# Substitutions in an antibody Fv against a DUF3291 domain-containing protein

Target, a DUF3291 domain-containing protein: MYVSITGLKPKSLFQVPRFWWHAIRSMQQAQRAPGNLSVAARTIAGTHHTMSLWQDRGAMCAYLAAGAHRDAMRASRSIGTGAVHGYESEAAPDWADVPALLRANGRII

Starting Fv: VH: QITLKESGPTLVKPTQTLTLTCTFSGFSLSTSVVRDSWIRQPPGKALEWLALILFNNLKLNNPSLKSRLTVTKDTSKNQVVLTMTNMDPVDTATYYCARRDPTRLEEYWGQGTLVTVSS VL: DIQMTQSPSSLSTSVGDRVTITCRASQGDDNLVAWYQQKPGKAPKLLIYEASKLQSGVASRFSGSGSGTDFTFTISSLQPEDVATYFCQQFANDLFTFGQGTKLEIK

Structure prediction before any mutation:
């Protein structure tokens, strides 16, 4: 199983509507994507976090490259900042551990 | 079924270093997302979180104890170890280890060990 | 510094009564709040996590609610085996912080 965690913020108040539009569409795409097992989201300390579980890394990568998520990636510099992290695992981490995992192992985007 | 047991000295003198070991038994070693923690409780007082170590060796310490705490893990021995330097009588407490396992949505605690710091 | 203010500090009530314990965080809007039960001489037992989720194997008479800085733990109908000390716990800013505890007794 492949775990994908993210932590993202809008870049400014003017970007908040665009940020959430892309975030919602990306979550909807992930929920329907082949190989997706689950998607969850939570705001922690003002940062929007997502956690998605996938059958394998290939399924997650196919999701990243297509549809609404591809559109969000193209817009990412203008709408938000943050970090992402993916890894092989048998289960999702506890939500309390997500911010620390992102700080330690996350890739800035 | 997982069980946890704290072991180490029950009496230490002020300024000495305390080393406590948490030994895990009765489980598979293929746990990949667990959090192992140390918590203490002075007699009749509230619980205090001390430190944790995650499955990937990421560590967090309670900042109120600064650099007095070191937590390490030895997976070959199924052990998590807490080292606490410069012990003082105010550190007298029952010390617990605990594991959060989100795979099973379970949390396991040891029975605790009372450590008395006295000259 | 992060503080959890728990009230009341002690409570004495009757079997069958509804019990309510509150916890106020000095910081937070994360809902990463847990409730623990501790019986004398024993380790704490997790009852509620993420403010309102019931831990596996825990009786349904226990519940939690709240958000932001104000959190509530409820026992819908007190049973004799529920005599214990109850602690709230918050995770915020890489720190787990416990409340001072509420000692629950039966009249």
């Amino acid at each position: 199983m492949y775990v994908s965690i993210t932590g993202l913020k809008p870049k400014s108040l003017f970007q908040v509507p665009r940020f959430w539009w892309h975030a919602i569409r990306s979550m909807q795409q992930a929920q329907r994507a082949p190989g997706n097992l689950s998607v969850a989201a939570r705001t922690i300390a003002g940062t929007h976090h997502t956690m998605s579980l996938w059958q394998d890394r290939g399924a997650m990568c196919a999701y990243l490259a297509a549809g609404a998520h591809r559109d969000a990636m193209r817009a990412s510099r203008s709408i938000g900042t943050g970090a992402v992290h993916g890894y092989e695992s048998e289960a999702a981490p506890d939500w309390a551990d997500v911010p620390a995992l992102l700080r330690a192992n996350g890739r800035i985007i | 079924q997982i069980t946890l047991k704290e072991s180490g000295p029950t009496l230490v003198k002020p300024t000495q270093t305390l080393t406590l070991t948490c030994t895990f038994s009765g489980f598979s070693l293929s746990t990949s997302v667990v959090r192992d923690s140390w918590i203490r409780q002075p007699p009749g007082k509230a619980l205090e979180w001390l430190a944790l170590i995650l499955f990937n060796n990421l560590k967090l310490n309670n900042p109120s104890l600064k650099s007095r705490l070191t937590v390490t893990k030895d997976t070959s021995k199924n052990q998590v170890v807490l080292t606490m330097t410069n012990m003082d009588p105010v550190d007298t407490a029952t010390y617990y280890c605990a594991r959060r396992d989100p795979t099973r949505l379970e949390e396991y605690w040891g029975q605790g060990t009372l450590v008395t710091v006295s000259s | 510094d992060i503080q959890m203010t728990q009230s009341p500090s002690s409570l004495s009530t009757s079997v069958g009564d509804r019990v309510t314990i509150t916890c106020r965080a000095s910081q937070g809007d994360d809902n990463l709040v847990a409730w623990y039960q501790q019986k004398p001489g024993k380790a704490p037992k997790l009852l509620i996590y993420e403010a309102s989720k019931l831990q596996s194997g825990v009786a349904s008479r226990f519940s939690g609610s709240g958000s932001g800085t104000d959190f509530t733990f409820t026992i819908s109908s007190l049973q004799p085996e529920d005599v214990a000390t109850y602690f709230c716990q918050q995770f915020a800013n890489d720190l787990f912080t416990f409340g001072q505890g509420t000692k629950l007794e039966i009249k």

The site centred on a helical stretch of the target from W95 to N105 and the loop leading into it, including A91, P93 and D94. Strand residues R42, I44 and Y87 completed it. In the starting model, the heavy chain covered target Y87, A91, P93, the acidic pair D94 and D97, and the nonpolar patch of A100, L101 and A104. The light chain met target R42, I44, W95, A96 and R103.

All structures and binding effects here were computed, not measured. Numbering is sequential along each chain and follows no antibody scheme. Each variant was compared with the reference, meaning the best design up to that point.

## 1. Light N31E

The light N31E form of the Fv was predicted to grip the target about as tightly as the starting design. In CDR-L1, the asparagine had only grazed target R42. Glutamate formed a salt bridge with it, and light E50 also gained packing against that arginine. Since light E50 already paired with target R42, a second acid may have had little to add. The substitution was not kept.

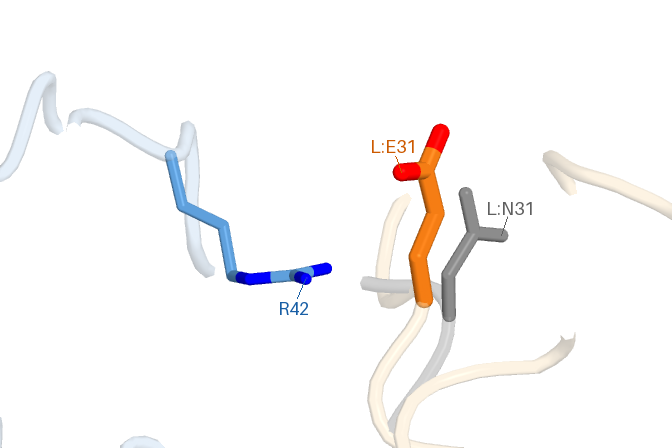
Light N31E beside target R42, with the old side chain in gray, the new one in orange and the target in blue. Each close-up shows one of several predicted models, with close polar atoms joined by dashes; the text counts only contacts that most of the models share.

## 2. Heavy R35T

With heavy R35T, the complex was predicted to be far less stable. This CDR-H1 arginine had formed salt bridges with target D94 and D97 while lying against D97. Threonine is short and neutral, so it probably left both acids without their partner. The variant could not be placed confidently on the target, so that explanation rested on the old contacts. Arginine stayed.

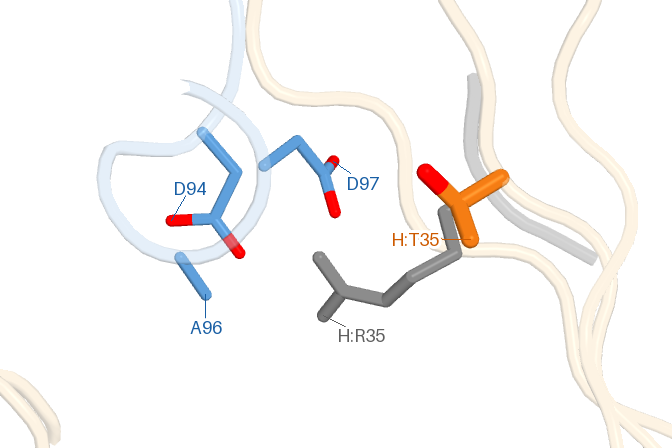
Heavy R35T laid onto the earlier design's pose, with target D94, A96 and D97.

## 3. Heavy R100Y

Heavy R100Y fell far short of the reference in predicted binding. The CDR-H3 arginine had made only marginal contact with target D94, yet the tyrosine variant had no reliable binding pose. Losing a positive charge near the target's acids could account for this, as could the difficulty of fitting an aromatic ring there. The reference was unchanged.

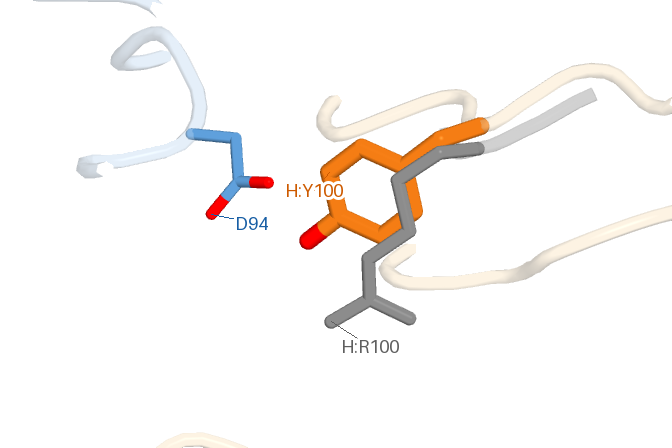
Heavy R100Y with target D94.

## 4. Heavy S32R

In silico, heavy S32R left affinity about where it was. The CDR-H1 serine had brushed target S89 and E90. An arginine might in principle have paired with that glutamate, but it made no lasting contact with the target. Putting a long, flexible cation near an acid was not enough to create a salt bridge, and serine was retained.

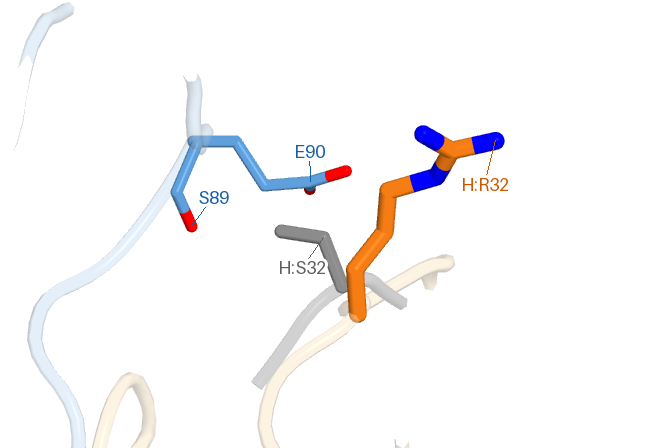
Heavy S32R with target S89 and E90.

## 5. Heavy R35I

The Fv bearing heavy R35I was predicted to stick far worse than the reference. As with threonine, the arginine that bridged target D94 and D97 was gone, and no dependable pose emerged. A polar and a hydrophobic replacement had now fared alike, which suggested that the position needed the charge and reach both lacked. The variant was dropped.

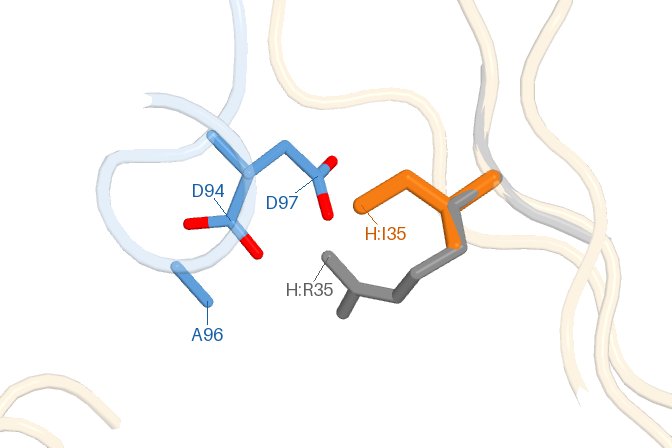
Heavy R35I laid onto the earlier design's pose, with target D94, A96 and D97.

## 6. Light L32V

Compared with the reference, light L32V was predicted to reduce affinity. The CDR-L1 leucine had rested against target R42 and W95. The shorter valine kept W95 but exchanged R42 for A96.

Its neighbours changed contacts too. Light D30 lost its packing against target I44, while light D29, E50 and F91 picked up target T43, W95 and P99, respectively. Those additions did not compensate, perhaps because leucine's reach towards the target strand mattered more. Leucine stayed.

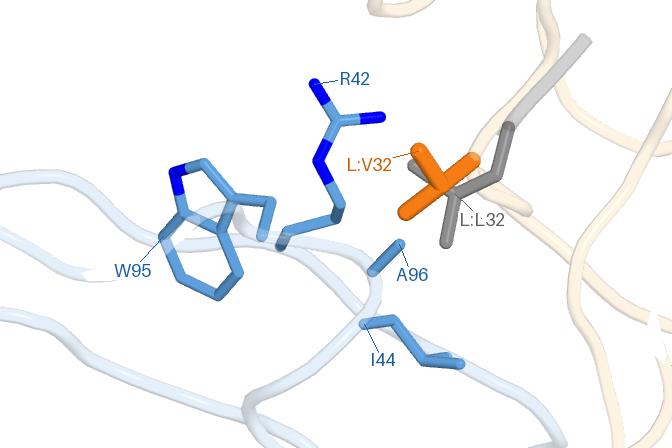
Light L32V with target R42, I44, W95 and A96.

## 7. Heavy F55W

The heavy F55W form was predicted to grip the target more tightly. In CDR-H2, phenylalanine had lain against target Y87 and L101, whereas tryptophan contacted only L101 in this model. Elsewhere, heavy L58 gained contact with target L101, and light L32 with target I44.

The larger ring may have favoured closer hydrophobic packing around target L101, although its own contacts did not explain the gain. This variant became the reference.

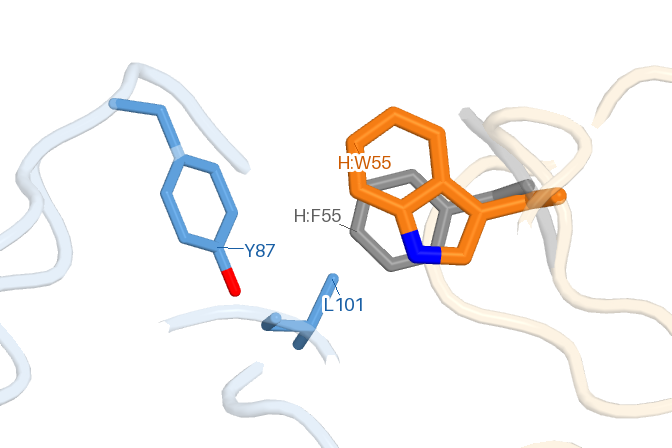
Heavy F55W with target Y87 and L101.

## 8. Heavy R100N

Once the Fv acquired heavy R100N, the modelled complex was far less stable. In the new reference, the arginine formed a salt bridge with target D94, which asparagine scarcely reached. A small neutral residue had now done badly, just as the large neutral tyrosine had, so lost charge seemed a better common explanation than crowding. Arginine was kept.

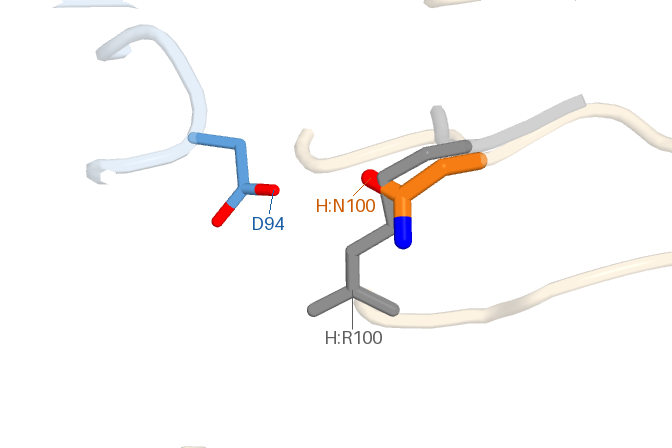
Heavy R100N with target D94.

## 9. Heavy R35T

Heavy R35T, now on the heavy W55 background, underperformed the reference by a wide margin in predicted binding. It again removed the side chain that paired with target D94 and D97, and the variant's placement was uncertain. Whatever tryptophan had added in CDR-H2 apparently could not cover that loss. The substitution was discarded.

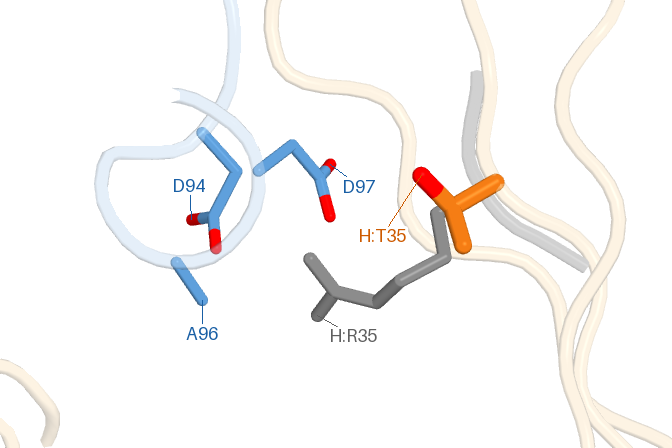
Heavy R35T superimposed on the earlier design's pose, with target D94, A96 and D97.

## 10. Heavy L58I

In the calculations, heavy L58I raised affinity for the target. Both leucine and isoleucine at this CDR-H2 position sat against target A100, L101 and A104, so the contacts alone did not explain the difference. Isoleucine has the same size but branches closer to the backbone, and it may have fitted this nonpolar helix face more snugly. It was carried forward with heavy F55W.

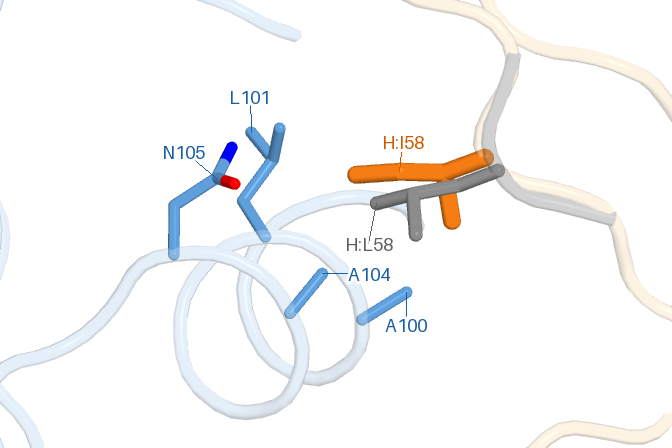
Heavy L58I with target A100, L101, A104 and N105.

## 11. Heavy R100K

The Fv carrying heavy R100K was expected to stick about as well as the reference. Arginine's salt bridge with target D94 gave way to a glancing contact from lysine.

Asparagine had made similarly little contact and fared far worse. Taken with the tyrosine result, this suggested that a positive charge near target D94 mattered more than a particular salt bridge. Such a charge might also ease the repulsion between target D94 and nearby light E50. With no gain from lysine, the reference kept arginine.

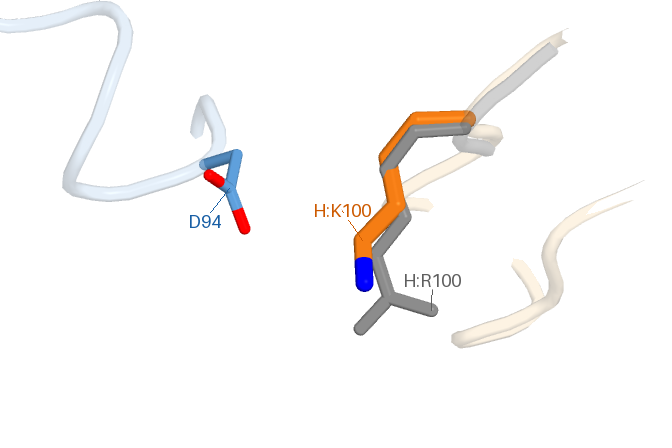
Heavy R100K with target D94.

## 12. Heavy R35T

Against the reference containing heavy W55 and I58, heavy R35T was predicted to reduce affinity sharply. The arginine had still been pairing with target D94 and D97, and without it there was again no trustworthy pose. The same result on a third background supported the view that the interface depended on this pairing. Arginine remained.

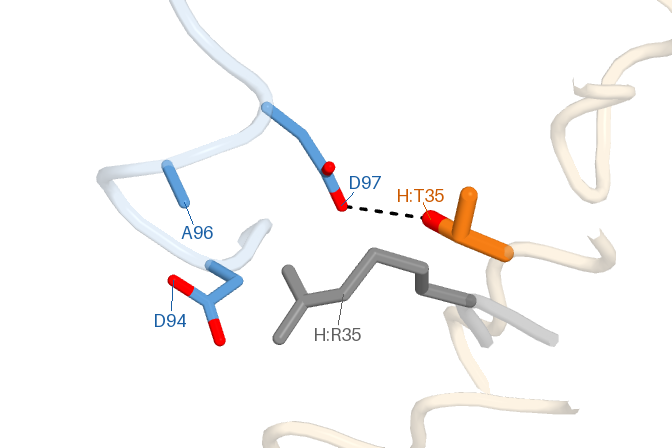
Heavy R35T with target D94, A96 and D97.

## 13. Light D29R

The light D29R form gripped about as tightly as the reference in the prediction. The CDR-L1 aspartate had skimmed target T43 and G46, and arginine did the same while also brushing A45. Neither engaged the target firmly, which probably explained why even a charge reversal made so little difference. It was not carried forward.

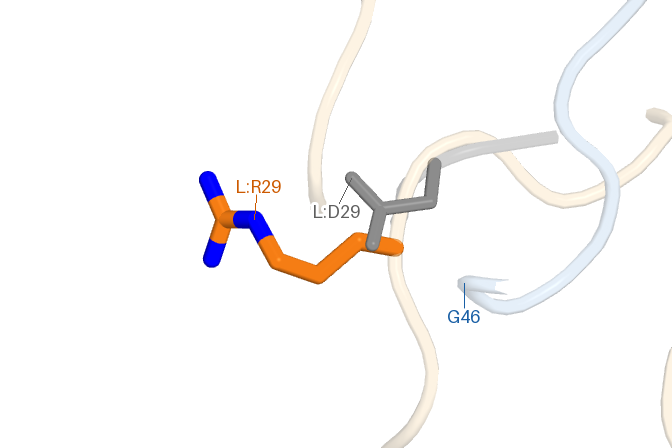
Light D29R with target G46.

## 14. Heavy N57D

With heavy N57D, the computed complex was about as stable as before. Neither side chain at this CDR-H2 position stayed in contact with the target. Elsewhere, light D30 gained a backbone hydrogen bond to target R42, and heavy P102 lost its packing against target D94. These shifts were presumably minor or offset one another. The reference stood.

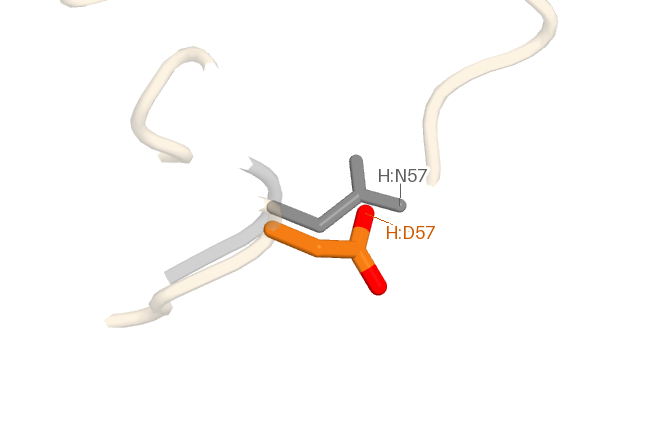
Heavy N57D, with no target residue close enough to be drawn.

## 15. Heavy P102M

Heavy P102M outperformed the reference in predicted binding. Like the proline it replaced in CDR-H3, methionine lay against target P93 and D94. Heavy W55 gained contact with target Y87, while heavy V33 lost contact with target P93.

A longer, flexible side chain may have moulded better to the target loop, or removing proline's backbone constraint may have let the heavy chain settle differently. The contacts did not distinguish these possibilities. The substitution was kept.

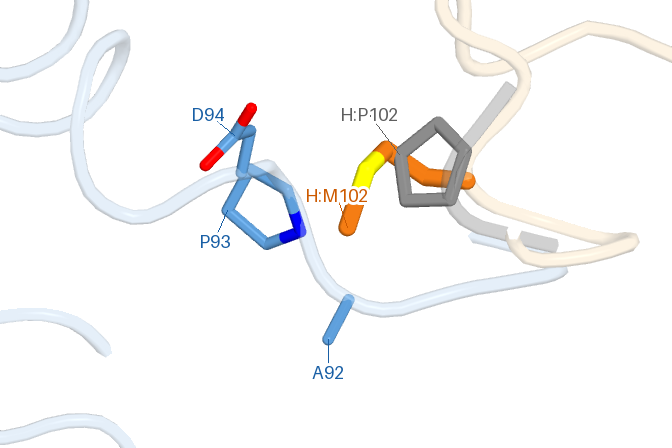
Heavy P102M with target A92, P93 and D94.

## The best design and what the target favoured

The best design combined heavy F55W, L58I and P102M with an unchanged light chain, and it was predicted to bind far better than the start.

Final Fv: VH: QITLKESGPTLVKPTQTLTLTCTFSGFSLSTSVVRDSWIRQPPGKALEWLALILWNNIKLNNPSLKSRLTVTKDTSKNQVVLTMTNMDPVDTATYYCARRDMTRLEEYWGQGTLVTVSS VL: DIQMTQSPSSLSTSVGDRVTITCRASQGDDNLVAWYQQKPGKAPKLLIYEASKLQSGVASRFSGSGSGTDFTFTISSLQPEDVATYFCQQFANDLFTFGQGTKLEIK

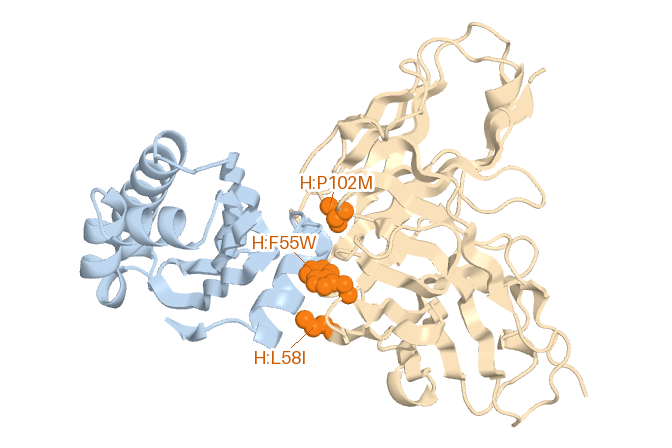
The whole final complex, with the target in pale blue, the Fv in pale orange and the side chains that differ from the start as orange spheres.

Above all, the predictions favoured positive charge facing target D94 and D97. That meant arginine at heavy 35, reaching both acids, and arginine or lysine at heavy 100. Every neutral replacement tried at either position carried a large predicted penalty.

Around that charged centre, they favoured well-fitted hydrophobic side chains: tryptophan at heavy 55 against target Y87 and L101, isoleucine at heavy 58 on target A100, L101 and A104, and methionine at heavy 102 over target P93 and D94. At light 32, leucine spanning target R42 and W95 was preferred to valine. The final model also retained salt bridges from light E50 to target R42 and from light D94 to target R103, though no variant tested their worth.

Changing the charge at light 29, light 31, heavy 32 or heavy 57 brought no clear predicted benefit. The changes to avoid, on these predictions, were shortening light L32 and, most of all, removing the positive charge at heavy 35 or heavy 100.